The target is an N-acetyltransferase domain-containing protein.

Target sequence: MLRAATDDDVDIIRRLRNQRANRDVSINSHEITADEHAGWWAKTSVDPTRRVLIYERGGTTAGVVNFFDLEGPTGAWGFFLDADGLAERGETLPAWIEVMREATAYAFDELGLEGLTGEVLEHNTVVRQMNRRFRFVEGTPEVRYADGRELTVIPISLRKQDRRAQGKKS

Starting nanobody, numbered sequentially: QVQLQESGGGLVQAGGSLRLSCAASGNISGVKVYGWYRQAPGKEREFVAGIQGERTGYADSVKGRFTISRDNAKNTVYLQMNSLKPEDTAVYYCAALDVVLNKNYWGQGTQVTVSS

Predicted complex (target, then binder):
Amino acid sequence: MLRAATDDDVDIIRRLRNQRANRDVSINSHEITADEHAGWWAKTSVDPTRRVLIYERGGTTAGVVNFFDLEGPTGAWGFFLDADGLAERGETLPAWIEVMREATAYAFDELGLEGLTGEVLEHNTVVRQMNRRFRFVEGTPEVRYADGRELTVIPISLRKQDRRAQGKKS
Amino acid sequence: QVQLQESGGGLVQAGGSLRLSCAASGNISGVKVYGWYRQAPGKEREFVAGIQGERTGYADSVKGRFTISRDNAKNTVYLQMNSLKPEDTAVYYCAALDVVLNKNYWGQGTQVTVSS
């Protein structure tokens, strides 16, 4: 279940983002401070080209989905999960599949996008495999410099007409 | 449809002030968030300020110098720009979000030029 983030979600968004598993696969890998995060929320919460959604599972927060660059028919996205909590419960894979399904449906059916773009680190082979399962197409690798290190980043894209068929629950 | 019409741009000396206006018209009943963006030559478009209800937010580069406000009776959003610097030179765009339709709208932009 995806819902809009509110001010009450600010602390848990930061806590999940700072989990080691999430930092290790992020372009910006440093620990996000409370001041950095408050500054981010102050801008993001009033930015009409962004959406921050909470992914809930069993009535609890299990992840965060971000949409951004919503300036035309194509938008960008990314997400992270409660990696520690989901792993502890053995729910990582089913939660990941669910959030991919719900977030792409939100992008194409709620936001009305024609295309959805993102990025993944080259070494993140598990995410690249999941992206292919959902029919995302990889582009040309790009070198990026962030947090004092050189990264190879793979752009990804999905056109609305190429998306995986989605089962609906009544 | 929502239409956004910016006005108030122009030439101004460094240290001066300008007020931009963005008049919203059309089917605006679901429009809850307004923002200002700017794009300098050769640069990407960047967030400047946003407003939803009484909540406001600013880019770090303009905080303390720029103020966003709204006149609900006129369906107009303002950007008061004080202590202008040459680096504030850009085309300024108004943006709106209809939260019911989940749809963004953009104005055509107004040029602001700050001379040293």

Every structure and binding outcome described here is a computational prediction, not a measurement.

## Step 1

With I51L+Q52V+L97M in place, the binder is predicted to fall far short of the incumbent, the starting design. Binder Ile51 and Gln52 in CDR2 only graze target Val46, whereas CDR3 Leu97 rests against target Pro48 and Arg51. The variant has no reliable pose, and no single replacement can be blamed.

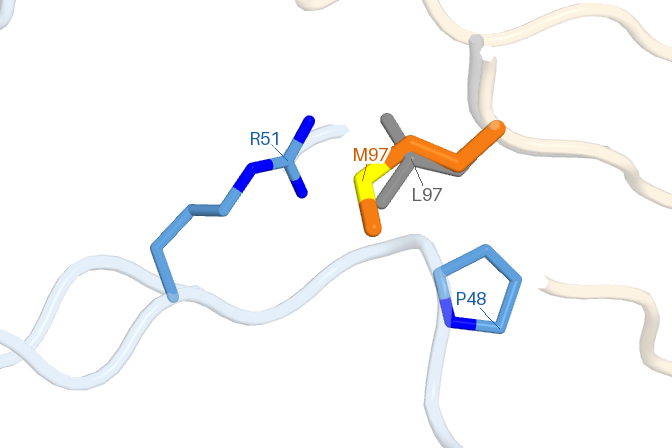
L97M beside target Pro48 and Arg51, with the old side chain gray, the new one orange and target residues blue. Dashes in these pictures mark polar contacts in a single prediction; the text follows the consensus of the predictions, so the two can differ.

## Step 2

Predicted affinity after Y58L+N104K stands far below the incumbent's. Binder Tyr58 is peripheral, but CDR3 Asn104 hydrogen-bonds to target Arg51 and the backbone of Pro48 and Leu70. A long, positive lysine plausibly suits this spot poorly, although the model leaves the variant's placement uncertain.

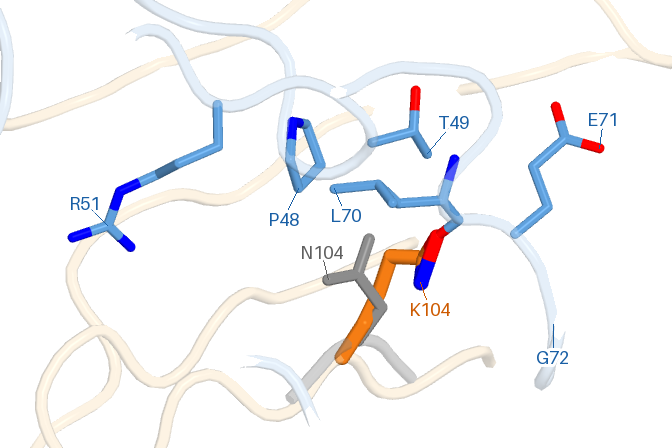
N104K near target Pro48, Arg51 and Leu70.

## Step 3

When G35N+L97I is assessed, the modelled binder greatly underperforms the incumbent. Binder Gly35 in CDR1 and Leu97 both lie by target Pro48. Adding a side chain at one and moving a branch at the other may spoil the fit, but no dependable pose shows how.

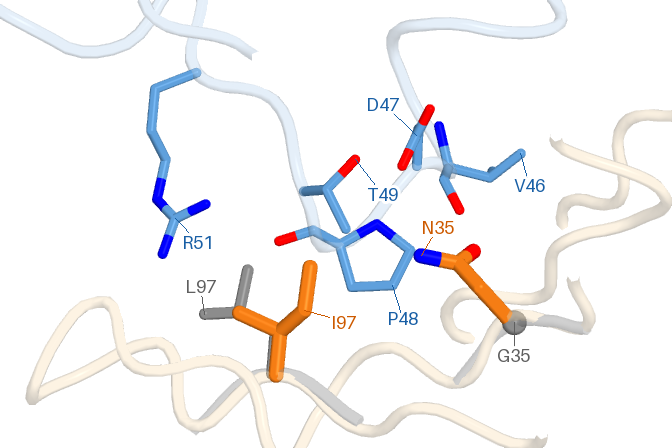
L97I+G35N laid onto the earlier pose, near target Val46, Pro48 and Arg51.

## Step 4

The Y58D+L101T variant looks neither better nor worse than the incumbent in prediction. Before and after, binder positions 58 and 101 only skim target Lys43 and Glu110, respectively, which may explain their tolerance. Binder Asn102 gains a backbone hydrogen bond with target Arg51, without evident benefit. The incumbent stays.

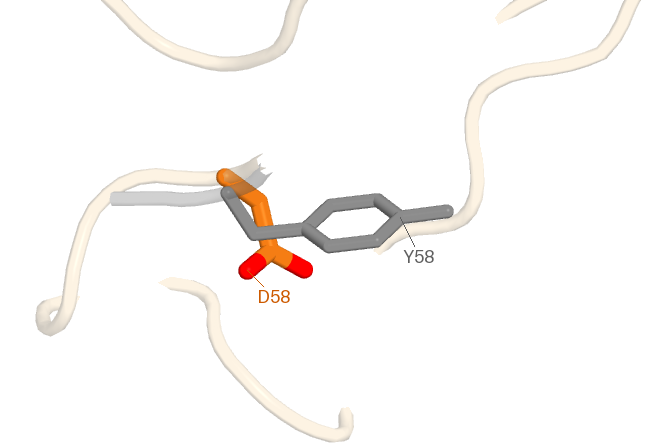
Y58D, with no target residue close enough to be drawn.

## Step 5

With R55Y+A96S in place, the binder is expected to trail the incumbent by far, and it cannot be placed with confidence. Binder Arg55 in CDR2 forms a salt bridge with target Asp7 and leans on Val46, while binder Ala96 makes little contact. Tyrosine cannot supply that charge, a likely cost.

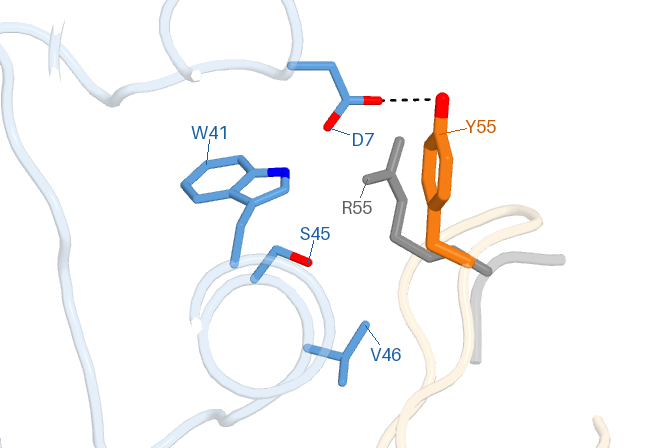
R55Y near target Asp7, Trp41 and Val46.

## Step 6

Computed affinity after Q52R+R55K stands above the incumbent's. Binder Lys55 keeps the salt bridge to target Asp7 but gives up the packing on Val46. Binder Arg52, like the glutamine, only brushes target Ser45 and Val46. These contacts do not explain the gain. Both replacements are carried forward.

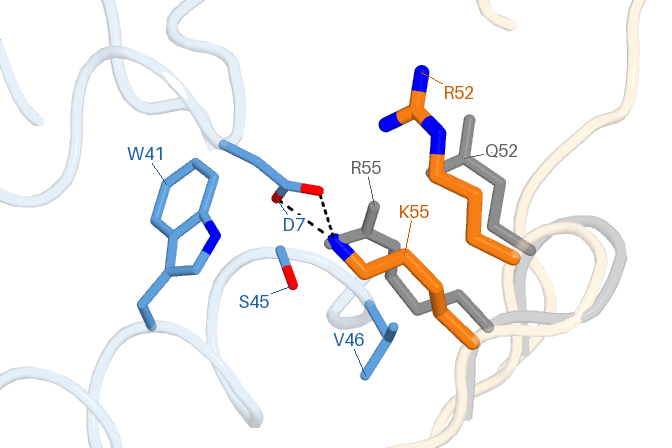
R55K+Q52R near target Asp7, Ser45 and Val46.

## Step 7

On assessment of I51F+N104D, the binder is predicted to do far worse than the incumbent. The pose changes: binder Phe51 has no lasting contact, and Asp104 pairs with target Arg144 in place of the asparagine's partners, Pro48, Arg51 and Leu70. A new salt bridge evidently need not compensate for a displaced interface.

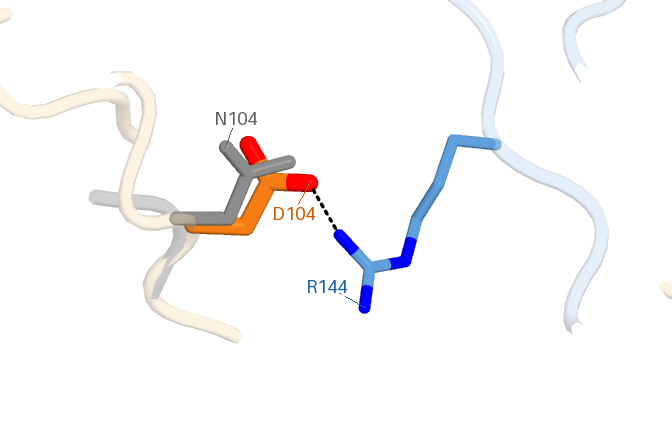
N104D near target Arg144, with the old binder laid onto the new pose.

## Step 8

The V33W+N102P variant looks like a much weaker predicted binder than the incumbent, with no trustworthy pose. Binder Val33 in CDR1 sits against target Val46 and Pro48, where tryptophan may be too large. CDR3 Asn102 hydrogen-bonds to target Arg51 and Tyr106, which proline's side chain cannot do.

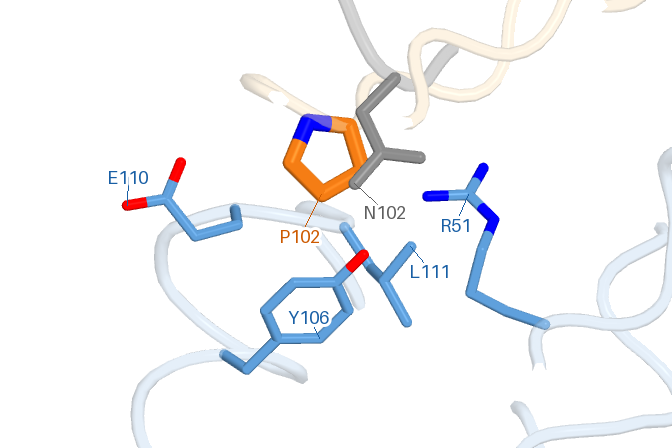
N102P near target Arg51, Tyr106 and Glu110.

## Step 9

With G50R+N104Y in place, the binder is computed to perform far below the incumbent, and its position is unresolved. Binder Gly50 lies just within reach of target Val46, and Asn104 bonds to the target's Pro48 loop. Both replacements add considerable bulk, so crowding is a reasonable inference.

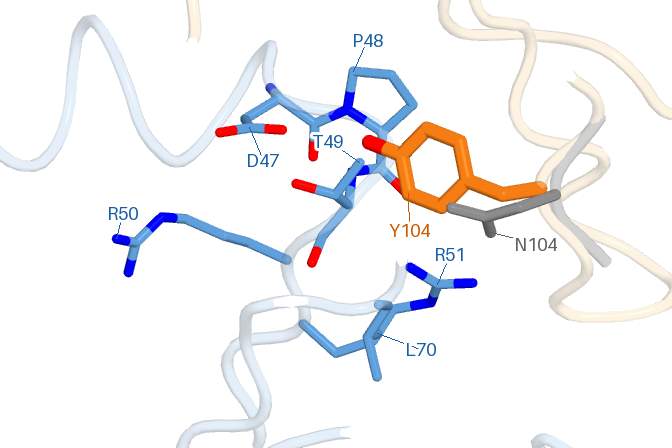
N104Y laid onto the earlier pose, near target Pro48, Arg51 and Leu70.

## Step 10

Expected affinity after S29A+K55R is about level with that of the incumbent, which is retained. Binder position 29 has no persistent contact either way. Arg55 preserves the salt bridge to target Asp7 and regains packing on Val46, suggesting that either positive residue serves here.

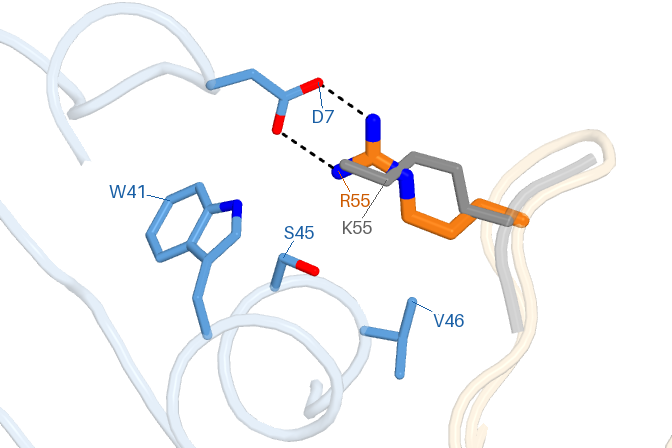
K55R near target Asp7, Trp41 and Val46.

## Step 11

When E54G+T56I+A95V is assessed, the binder outperforms the incumbent in prediction. In CDR2, position 54 stays clear of the target and position 56 remains marginal. CDR3 Val95 packs against target Pro48, which the alanine scarcely reached, while framework Tyr37 shifts its packing from target Pro48 to Asp47. Fuller nonpolar contact with the proline may help, though it is not tested alone. All three replacements are kept.

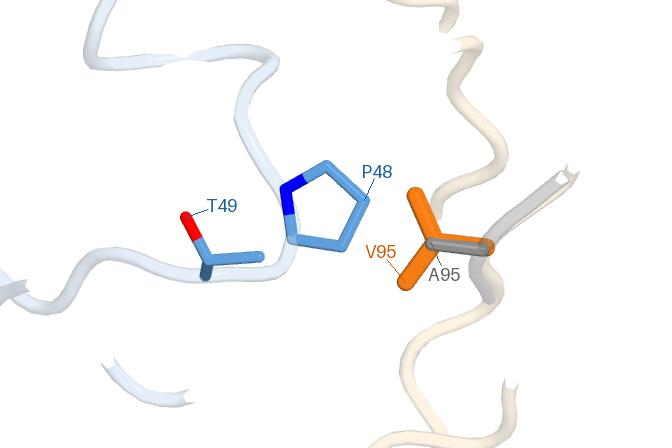
A95V beside target Pro48 and Thr49.

## Step 12

The V33G+N104T variant looks like a better predicted binder than the incumbent. Gly33 gives up the valine's packing on target Val46 and Pro48. Thr104 retains hydrogen bonds to target Arg51 and the Pro48 backbone, loses the one to Leu70, and nestles against Thr49, as its hydroxyl and methyl groups would allow.

Elsewhere, binder Arg45 gains a salt bridge to target Glu71, and binder Arg52 and Val95 settle onto target Val46 and Thr49, respectively. Binder Asp60 loses a salt bridge to target Lys43, and binder Leu97 its packing on target Arg51. The benefit may come from this broader adjustment, and both replacements are carried forward.

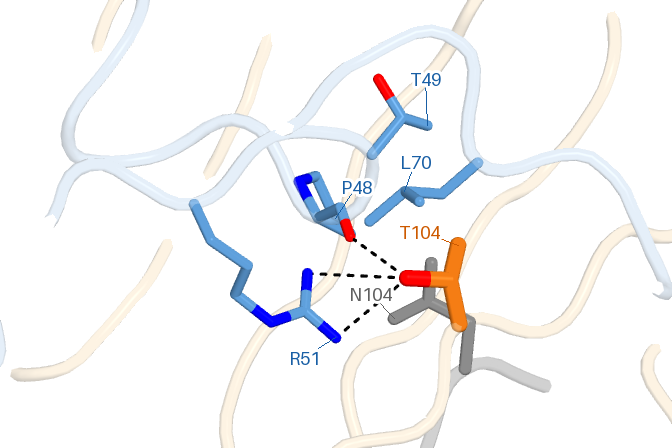
N104T among target Pro48, Thr49, Arg51 and Leu70.

## Step 13

With Y34V+N102I in place, the modelled binder greatly underperforms the incumbent. Binder position 34 remains a glancing contact. Ile102 trades the hydrogen bonds to target Arg51 and Tyr106 for packing against Tyr106, Glu110 and Leu111. Binder Leu97 regains target Arg51, but binder Val95 and Thr104 lose their packing on target Thr49, and framework Trp106 its hydrogen bond to the target's Leu70 backbone. Nonpolar contact appears a poor substitute for the polar anchor.

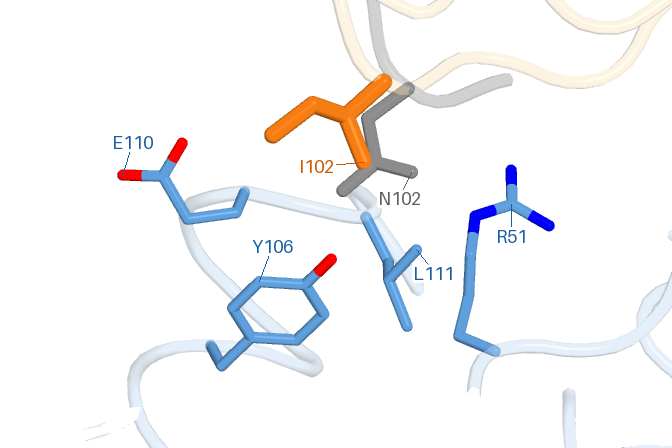
N102I near target Arg51, Tyr106, Glu110 and Leu111.

## Step 14

Predicted affinity after K55R+V95A falls far below the incumbent's. Binder Arg55 still pairs with target Asp7, but Ala95 lacks the valine's packing on target Pro48 and Thr49. Binder Arg45 loses its salt bridge to target Glu71, and Thr104 loses its hold on target Thr49 and Arg51. Since K55R was tolerated in step 10, albeit in another background, V95A is the likelier cause.

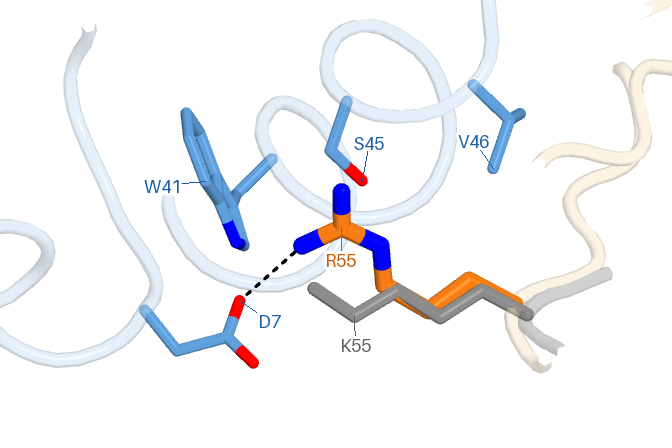
K55R near target Asp7, Ser45 and Val46.

## Step 15

On assessment of R52M+N102D+T104I, the binder is expected to fare far worse than the incumbent, and no convincing pose emerges. The replacements alter binder Arg52, which rests on target Val46, and both CDR3 partners of target Arg51. Isoleucine lacks the threonine's hydroxyl, and aspartate lacks the asparagine's donor group, so hydrogen bonding probably suffers.

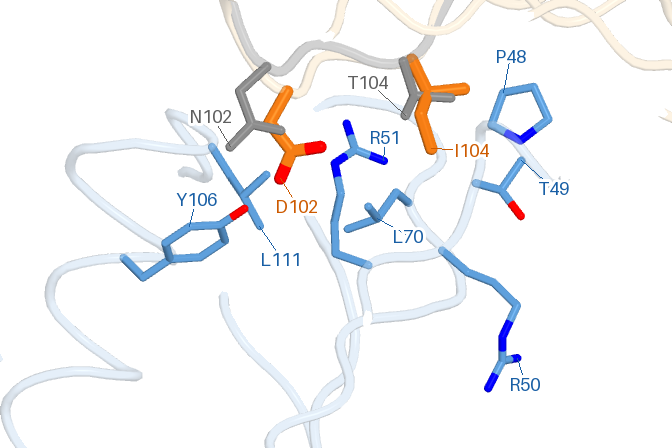
N102D+T104I laid onto the earlier pose, near target Pro48, Arg51 and Tyr106.

## Step 16

The Y34P+G50S variant looks much worse than the incumbent in prediction and lacks a well-defined pose. Binder Tyr34 and Gly50 make only faint contact with target Val46, Tyr34 also with Pro48, so lost contacts explain little. Proline might distort the binder's own backbone.

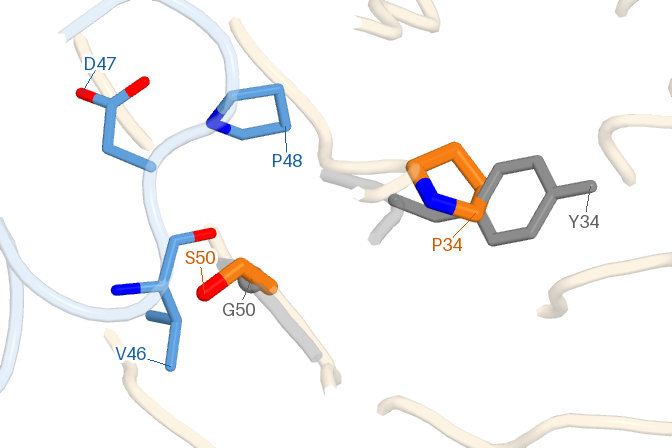
G50S+Y34P laid onto the earlier pose, near target Val46, Asp47 and Pro48.

## Step 17

With G35N+L101E in place, the binder is predicted to lag far behind the incumbent, with its placement in doubt. Asn35 may crowd target Pro48, as suspected in step 3, and Glu101 would bring a like charge toward target Glu110. The two effects cannot be separated.

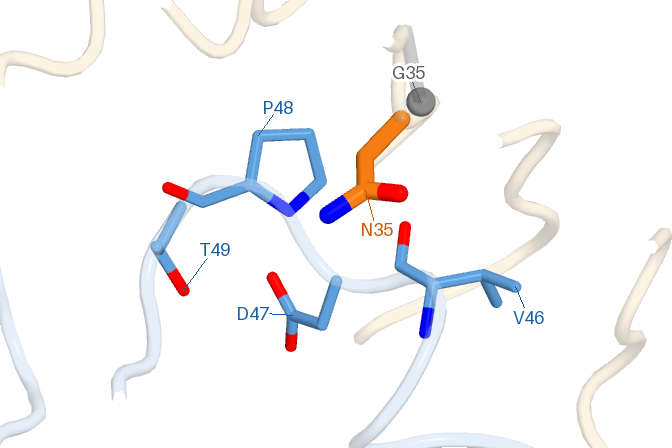
G35N laid onto the earlier pose, near target Asp47, Pro48 and Thr49.

## Final design and target preferences

The best design, from step 12, carries V33G+Q52R+E54G+R55K+T56I+A95V+N104T. It is predicted to bind far better than the starting nanobody, through a confidently modelled interface.

Final sequence: QVQLQESGGGLVQAGGSLRLSCAASGNISGVKGYGWYRQAPGKEREFVAGIRGGKIGYADSVKGRFTISRDNAKNTVYLQMNSLKPEDTAVYYCVALDVVLNKTYWGQGTQVTVSS

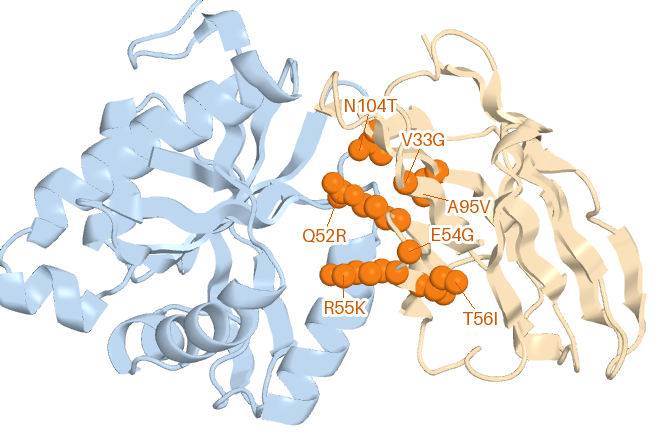
The final complex, with the target pale blue, the binder pale orange and side chains that differ from the start as orange spheres.

The predictions favor a close fit around the target's Asp47–Thr49 loop. Binder Val95 and Leu97 supply aliphatic packing on target Pro48, and binder Tyr37 hydrogen-bonds to target Asp47 and Thr49. The aromatic framework residues Phe47 and Trp106 cover target Lys43 and Asp47, and Thr49 and Glu71, respectively. Small, neutral hydrogen-bonding residues are favored opposite target Arg51: asparagine at binder position 102, and threonine or asparagine at 104. Positive side chains at binder positions 55 and 45 meet target Asp7 and Glu71, while binder Arg52 lies on target Val46.

The predictions disfavor charged, bulky or purely nonpolar replacements at binder positions 102 and 104, loss of the charge at 55, a return to alanine at 95, and added bulk at 33, 35 or 50. Because every replacement was tested alongside others, these preferences remain inferences.